Nanobody recognition of a helical site on a mycobacterial protein

A phenylalanine projected from a helix at the centre of this site, with aliphatic side chains around it, a pair of aspartates toward one end and arginines toward the other. The target was a putative membrane protein from Mycobacterium, possibly a single domain of it, and the binder was a nanobody of 124 residues. All structures and binding effects described here were predicted by computation, and none was measured in a laboratory.

Target sequence: MRDHFFGRHQARRLSRRFARVGVEIPSGRLREMLVGMPVSDDEMTSVSFALIAIRINHENRVAKVRRLQRRCRQALISVGLASSR

Starting nanobody: QVQLQESGGGLVQAGDSLRLSCAASGRTFIIKLMGWFRQAPGKEREFVAGIRVASGKPHYADFVKGRFTISRDNVKNTVYLQMNSLKPEDTAVYYCAAIRLLNPGSPGDYEVYWGQGTQVTVSS

The two are predicted to dock like this:
Amino acid sequence: MRDHFFGRHQARRLSRRFARVGVEIPSGRLREMLVGMPVSDDEMTSVSFALIAIRINHENRVAKVRRLQRRCRQALISVGLASSR
Amino acid sequence: QVQLQESGGGLVQAGDSLRLSCAASGRTFIIKLMGWFRQAPGKEREFVAGIRVASGKPHYADFVKGRFTISRDNVKNTVYLQMNSLKPEDTAVYYCAAIRLLNPGSPGDYEVYWGQGTQVTVSS
């Protein structure tokens, strides 16, 4: 017996992440792709663009956090460490 | 290694059309995919339309619903986005992207070149 229903919860999460970047692929279809069913050129291109958009959005969030951390560090230096030691 | 120059954005009214252009220069032979993304203020960047360089086959986000058409002029290395029936929710900065695939066996291994972005504003 086979259970082809790999990661229903994970496929739904991926489908929602794709939707947030404008790529609509139902979670059931994503599961079919993951178990090796044929994928059209249209779907493969859409998946590639979705993954790129997701990566860029992640990098932007990380960059924003790093800028905030640096500004907080500079503020602490100005208050505490810029007072000559 | 690849430069992208965008043009065609502007302020229009709902129902109007605009045509965006993206001219690629430099080492363009390394580019396998080209496409358009958009980002509205406070929102994530999202895919709009893409094209496979070798075949010229277009691909669209579902929200496009036939309103936008992507095309490519192979001689000029230029990609176009014809946007019809524009809606206020289409208001965003539109970015051209050129994608180099770095590893044939690993589809997530890529390099992206971005244009500067062009503002499209659709008033109601």

Residues are numbered sequentially along each chain, without an antibody numbering scheme. In the starting model, the nanobody's Leu33, Phe47 and Ile99 surrounded that phenylalanine, the target's Phe49. Its CDR2 loop faced the target's Asp42 and Thr45, while CDR3 reached the target's Ile52 and Arg55. Every edit below was made in the nanobody, and each variant was compared with the working design, the best found up to that point.

Variant 1. With arginine in place of Gly35, aspartate in place of Gly50, glutamine in place of Arg52 and asparagine in place of Ile99, the nanobody ranked lower. No reliable complex could be modelled. Previously, Gly50 had grazed the target's Phe49, Ile99 had rested against its Phe49 and Ile52, and Arg52 had hydrogen-bonded to its Thr45. Polar groups probably suited the hydrophobic centre poorly, but no one edit could be blamed.

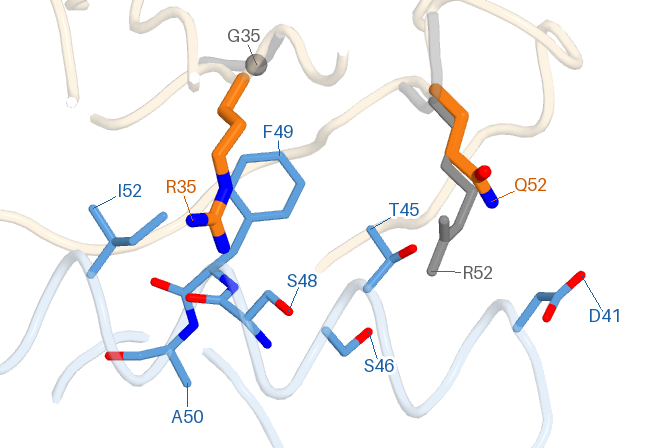
Glutamine in place of Arg52 and arginine in place of Gly35, laid onto the earlier pose near the target's Thr45 and Phe49, with old side chains gray, new ones orange and target residues blue. The close-ups each come from a single predicted structure, whose polar contacts are dashed; some don't hold up in repeat predictions, and the text doesn't count them.

Variant 2. Serine in place of Phe29 ranked far higher. Neither side chain at this CDR1 position kept a lasting hold on the target. Elsewhere, the nanobody's Phe37 and Trp114 gained contact with the target's Ile52, and Tyr110 gained a hydrogen bond to the backbone of the target's Leu51, while Ile99 left the target's Phe49. The benefit was presumably indirect, perhaps a change in how the loops settled. This became the working design.

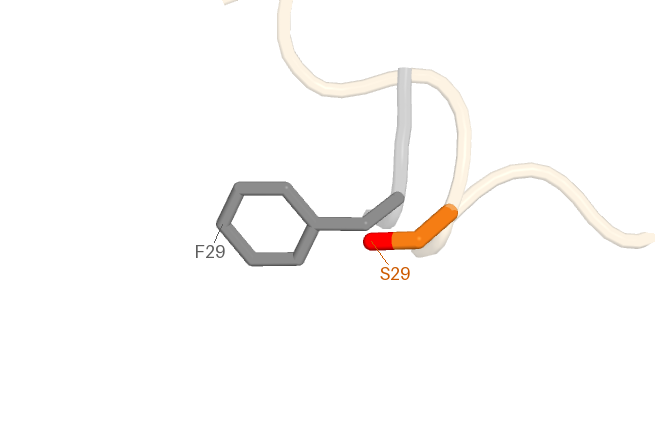
Serine in place of Phe29, with no target residue near enough to be drawn.

Variant 3. Serine in place of Ile30, proline in place of Leu101, leucine in place of Gly108 and glutamine in place of Tyr110 together ranked higher. Leu108 lay against the target's Leu51, whereas the glycine had made a backbone hydrogen bond to its Arg55. Gln110 gave up the tyrosine's packing against the target's Leu51, Ile52 and Arg55, but hydrogen-bonded to its Ser48 and, through the backbone, to Arg55. Ser30 and Pro101 made no persistent contact. CDR3 may have matched the helix better with its nonpolar and polar roles redistributed, although no edit was tested alone. All four were carried forward.

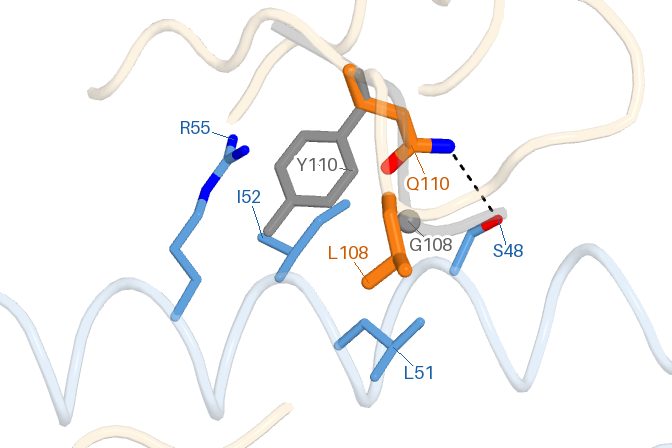
Glutamine in place of Tyr110 and leucine in place of Gly108, beside the target's Ser48, Leu51, Ile52 and Arg55.

Variant 4. Leucine in place of Ile99 left the ranking about unchanged. The isoleucine had touched the target's Ile52, and the leucine reached its Ser48 and Phe49 as well. However, the nanobody's Arg52 lost its hydrogen bond to the target's Thr45, and Pro107 lost some packing. Either aliphatic isomer appeared to serve, and Ile99 stayed.

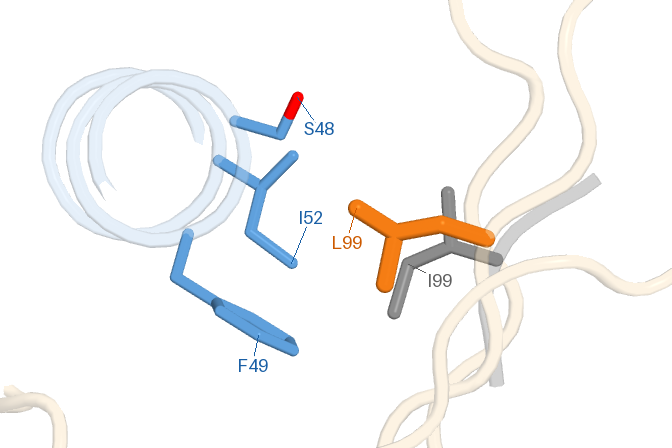
Leucine in place of Ile99, with the target's Ser48, Phe49 and Ile52.

Variant 5. Proline in place of Ile51, with lysine in place of each of Arg52, Leu108 and Gln110, ranked far lower. The binding position became uncertain. In the working design, Arg52 had formed a salt bridge with the target's Asp42 and hydrogen bonds to its Thr45 and the backbone of Asp41. Lysine keeps the charge but lacks arginine's broad array of donors. The proline may also have distorted its strand, and the CDR3 lysines brought positive charge near the target's Arg55. These possible causes could not be separated.

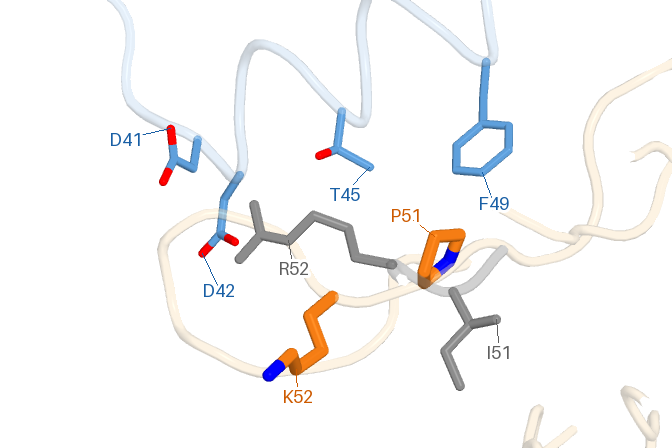
Lysine in place of Arg52 and proline in place of Ile51, laid onto the earlier pose by the target's Asp41, Asp42, Thr45 and Phe49.

Variant 6. Valine in place of Gly50 was enough to rank the design far lower. The glycine had only brushed the target's Phe49, yet with valine no dependable pose emerged. The likely reading was that the absence of a side chain left room for the target's ring, so that even a nonpolar addition got in the way.

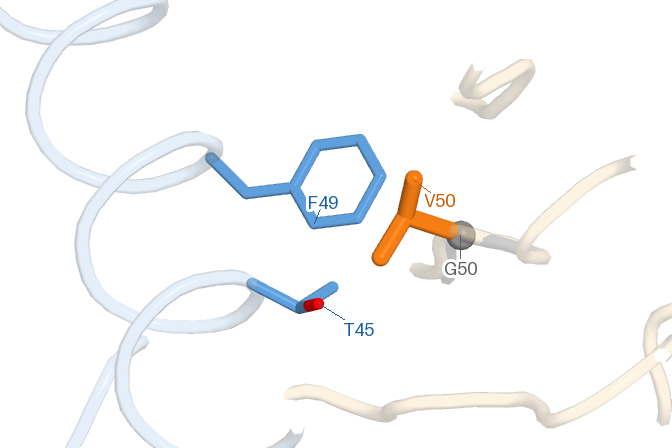
Valine in place of Gly50, laid onto the earlier pose beside the target's Thr45 and Phe49.

Variant 7. Serine in place of Glu111 ranked level with the working design. Neither residue engaged the target consistently, so the negative charge seemed to contribute little to predicted binding. The edit was not kept.

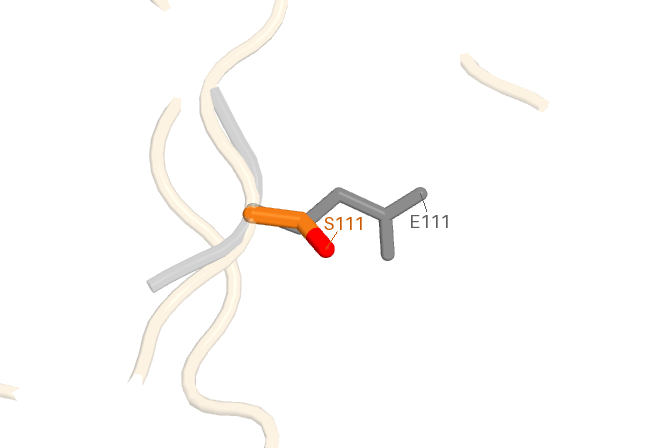
Serine in place of Glu111, with no target residue within drawing range.

Variant 8. A nanobody carrying isoleucine in place of Leu33, lysine in place of Gly50, tryptophan in place of Leu108 and asparagine in place of Val112 ranked far lower. It could not be placed on the target with confidence. Leu33, Leu108 and Val112 had covered the target's Phe49, Leu51 and Ile52, respectively. Given variant 6, the long charged side chain at position 50 was a plausible cause, though the others may have contributed.

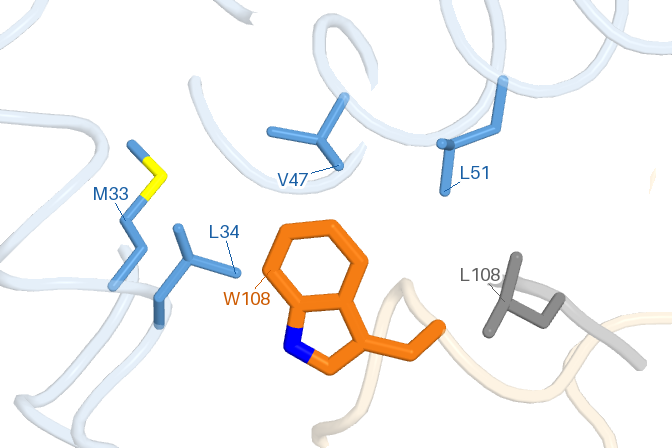
Tryptophan in place of Leu108, with the target's Met33, Leu34, Val47 and Leu51.

Variant 9. Threonine in place of Gly50 ranked far lower, and the model again offered no trustworthy complex. Threonine resembles valine in shape but carries a hydroxyl. Their shared result suggested that the difficulty beside the target's Phe49 was bulk more than polarity, or else that the nanobody needed glycine's backbone freedom here.

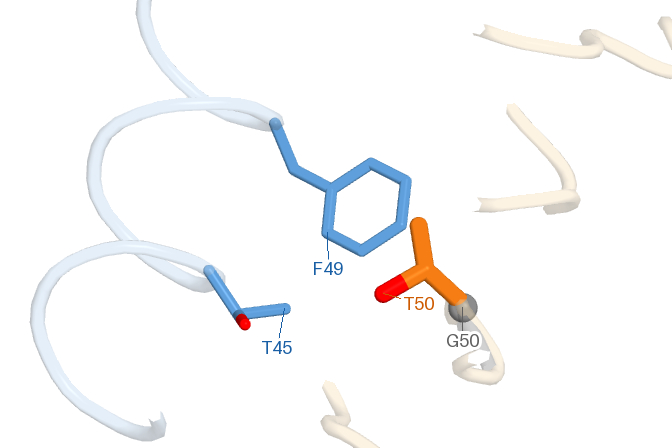
Threonine in place of Gly50, laid onto the earlier pose near the target's Thr45 and Phe49.

Variant 10. Histidine in place of Arg52 lowered the ranking. It preserved the hydrogen bond to the target's Thr45, but lost the salt bridge to Asp42 and the contacts with Asp41. The nanobody's Pro107 also shed much of its packing, while Leu108 gained some. A shorter, mostly neutral side chain was probably a poorer partner for the two aspartates.

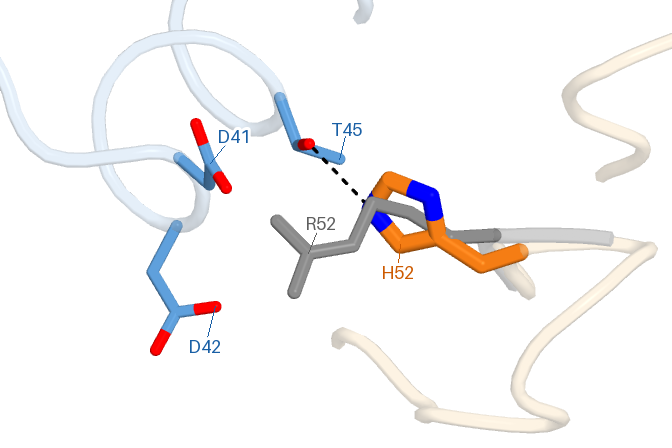
Histidine in place of Arg52, facing the target's Asp41, Asp42 and Thr45.

Variant 11. Isoleucine in place of Leu33, glutamine in place of Arg52, aspartate in place of Pro107 and serine in place of Leu108 gave a design that ranked far lower. Ile33 still met the target's Phe49 and added its Thr45, but Gln52 held only Thr45. Pro107 had lain across the target's Met44, Val47, Ser48 and Leu51, with Leu108 also on Leu51, and both polar replacements lost hold. Giving up a salt bridge and a nonpolar patch together plausibly explained the fall.

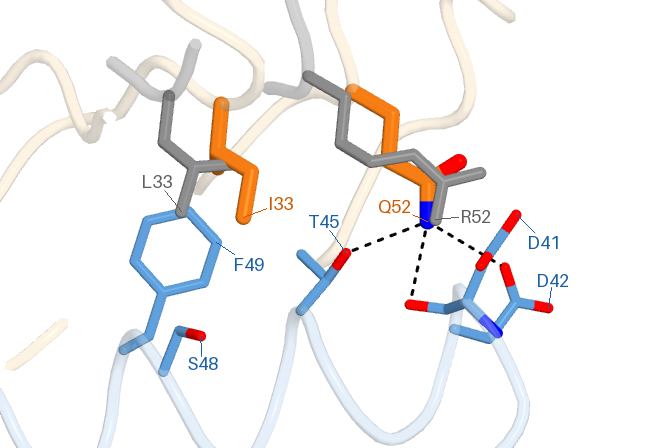
Glutamine in place of Arg52 and isoleucine in place of Leu33, with the target's Asp41, Asp42, Thr45, Ser48 and Phe49.

Variant 12. Phenylalanine in place of Ile51 ranked about the same. Both residues only skimmed the target's Phe49. The neighbouring Arg52 lost its salt bridge to the target's Asp42 and its hydrogen bond to Asp41, while the nanobody's His59 gained contact with Asp42. The salt bridge alone therefore seemed not to decide the ranking. Ile51 was retained.

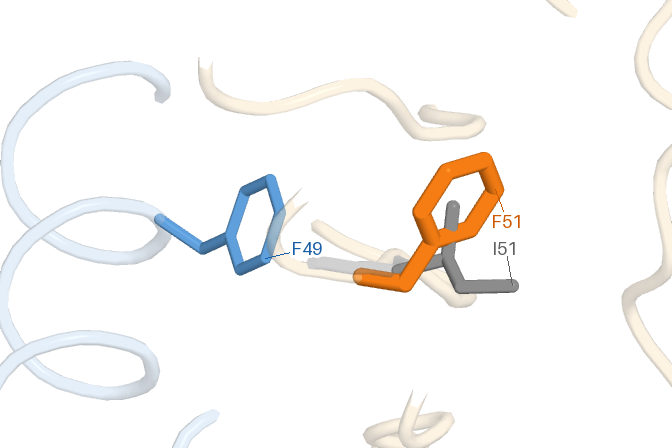
Phenylalanine in place of Ile51, near the target's Phe49.

Variant 13. The combination of histidine in place of Arg52, alanine in place of Lys57, serine in place of His59 and glycine in place of Gln110 ranked lower. Both CDR2 salt bridges to the target's Asp42 disappeared, as did the hydrogen bond from position 110 to its Ser48. Ser59 found a hydrogen bond to the target's Ser46, and the backbone of Ala57 found one to its Thr45. These apparently did not make up for the losses.

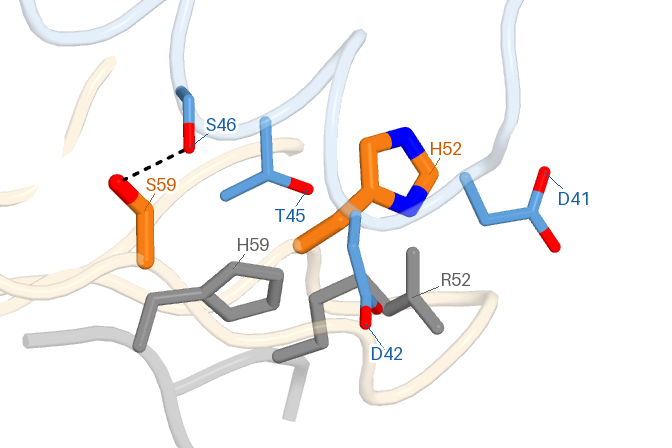
Serine in place of His59 and histidine in place of Arg52, with the target's Asp41, Asp42, Thr45 and Ser46.

Variant 14. With aspartate in place of Leu33, leucine in place of Arg52, arginine in place of Leu108 and asparagine in place of Val112, the design ranked far lower. Asp33 hydrogen-bonded to the target's Thr45 but set a charge against its Phe49. Leu52 merely touched the target's Asp41, Arg108 left its Leu51, and Asn112 remained against its Ile52. The likely problem was reversed chemistry, with polar groups on nonpolar surface and a hydrocarbon by the aspartates.

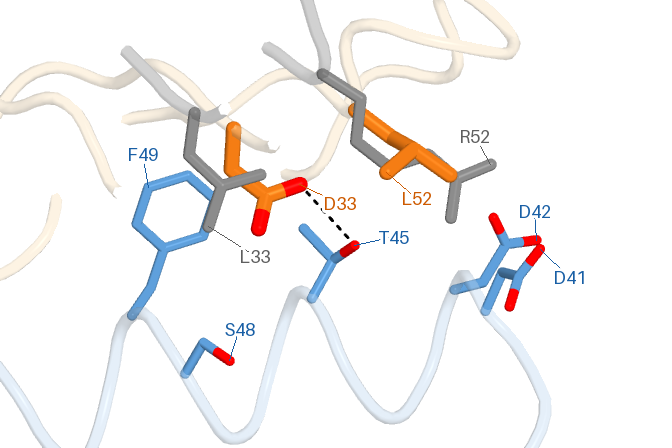
Leucine in place of Arg52 and aspartate in place of Leu33, with the target's Asp41, Asp42, Thr45, Ser48 and Phe49.

Variant 15. Glutamine in place of Leu33, phenylalanine in place of Ile51, methionine in place of Leu108 and phenylalanine in place of Val112 ranked lower as a set. Gln33 traded packing against the target's Phe49 for a hydrogen bond to its Ser48. Met108 left the target's Leu51, Phe112 touched its Ile52 and Arg55, and Arg52 lost its salt bridge. Since Phe51 alone had been neutral, the reduced nonpolar cover was a reasonable but unproven explanation.

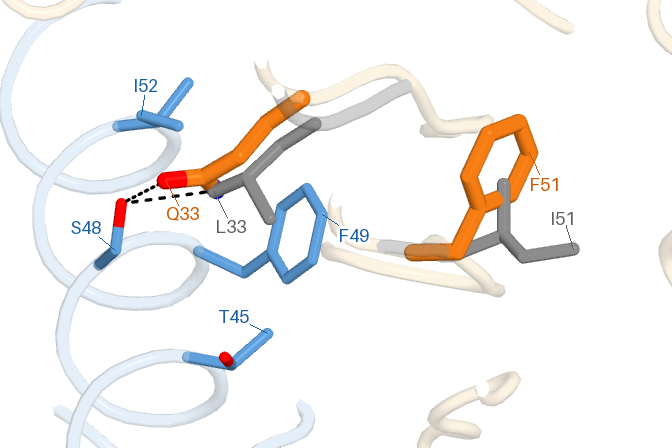
Glutamine in place of Leu33 and phenylalanine in place of Ile51, with the target's Thr45, Ser48, Phe49 and Ile52.

Variant 16. Leucine in place of Ile51, leucine in place of Ile99, asparagine in place of Leu108 and isoleucine in place of Val112 ranked on a par with the working design. Leu99 and Ile112 maintained contact with the target's Ile52, and Ile112 also reached its Arg55. Asn108 lost the target's Leu51, and Pro107 lost most of its packing. This part of CDR3 therefore seemed able to loosen when the central contacts stayed nonpolar. None of the edits was adopted.

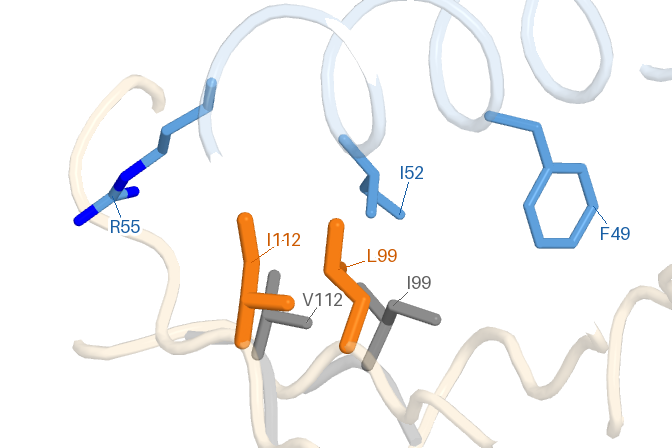
Isoleucine in place of Val112 and leucine in place of Ile99, beside the target's Phe49, Ile52 and Arg55.

Variant 17. Glutamate in place of Ile51, tyrosine in place of Arg52, glutamine in place of Lys57 and alanine in place of Gly105 ranked far lower. Tyr52 touched the target's Asp41, and Gln57 touched both aspartates, but neither could form a salt bridge. Glu51 made only glancing contacts, and Ala105 none that lasted. Removing two positive charges and adding a negative one probably left CDR2 ill suited to this acidic patch.

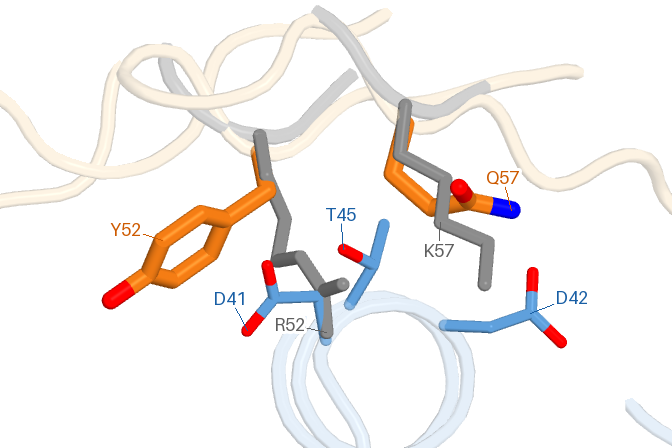
Tyrosine in place of Arg52 and glutamine in place of Lys57, with the old binder laid onto the new pose by the target's Asp41, Asp42 and Thr45.

Variant 18. Serine in place of His59 made no appreciable difference to the ranking. The histidine had leaned against the target's Thr45, whereas the serine only just reached Thr45 and Ser46. The ring appeared dispensable, which suggested that the decline in variant 13 came from its other edits. His59 stayed.

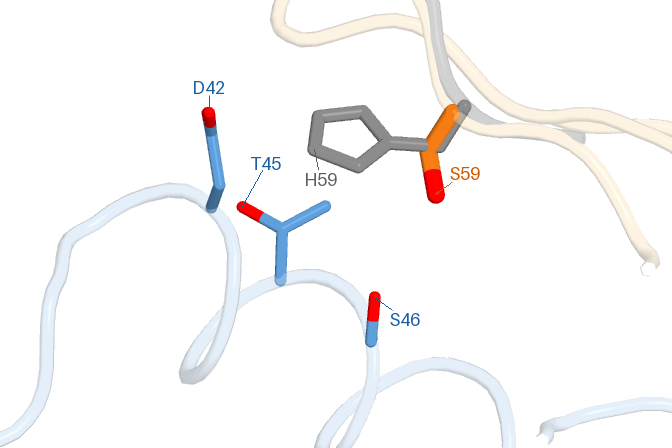
Serine in place of His59, near the target's Asp42, Thr45 and Ser46.

The best design overall was variant 3, which carried Ser29, Ser30, Pro101, Leu108 and Gln110. It ranked far higher than the starting nanobody, and its interface was predicted with confidence.

Final nanobody: QVQLQESGGGLVQAGDSLRLSCAASGRTSSIKLMGWFRQAPGKEREFVAGIRVASGKPHYADFVKGRFTISRDNVKNTVYLQMNSLKPEDTAVYYCAAIRPLNPGSPLDQEVYWGQGTQVTVSS

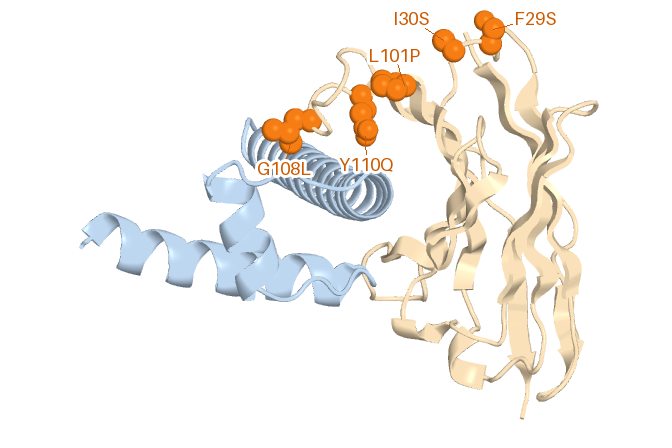
The final complex, with the target pale blue, the binder pale orange and the side chains that differ from the start as orange spheres.

The predictions favored a nonpolar surface around the target's Phe49 and Ile52. The nanobody supplied it with Leu33, Phe37, Phe47, Ile99, Val112 and Trp114, and positions 99 and 112 accepted similar aliphatic residues. Further framework contacts, never edited, included a backbone hydrogen bond from Phe47 to the target's Val21 and a salt bridge from Glu44 to its Arg61.

At the target's Asp41, Asp42 and Thr45, the predictions favored a positively charged CDR2, with arginine at position 52 and Lys57 alongside. Every variant that replaced the arginine ranked lower. In CDR3, Gln110 provided hydrogen bonds to the target's Ser48 and Arg55, while Pro107 and Leu108 covered its Leu51, though that cover could be partly lost without penalty. Serine was strongly preferred to phenylalanine at position 29, despite making no direct contact.

The clearest thing to avoid was a side chain at the nanobody's position 50, where every replacement for glycine left the complex without a reliable pose. Polar residues at position 33 and removal of CDR2's positive charges also accompanied lower rankings, although the evidence for position 33 came only from combined edits.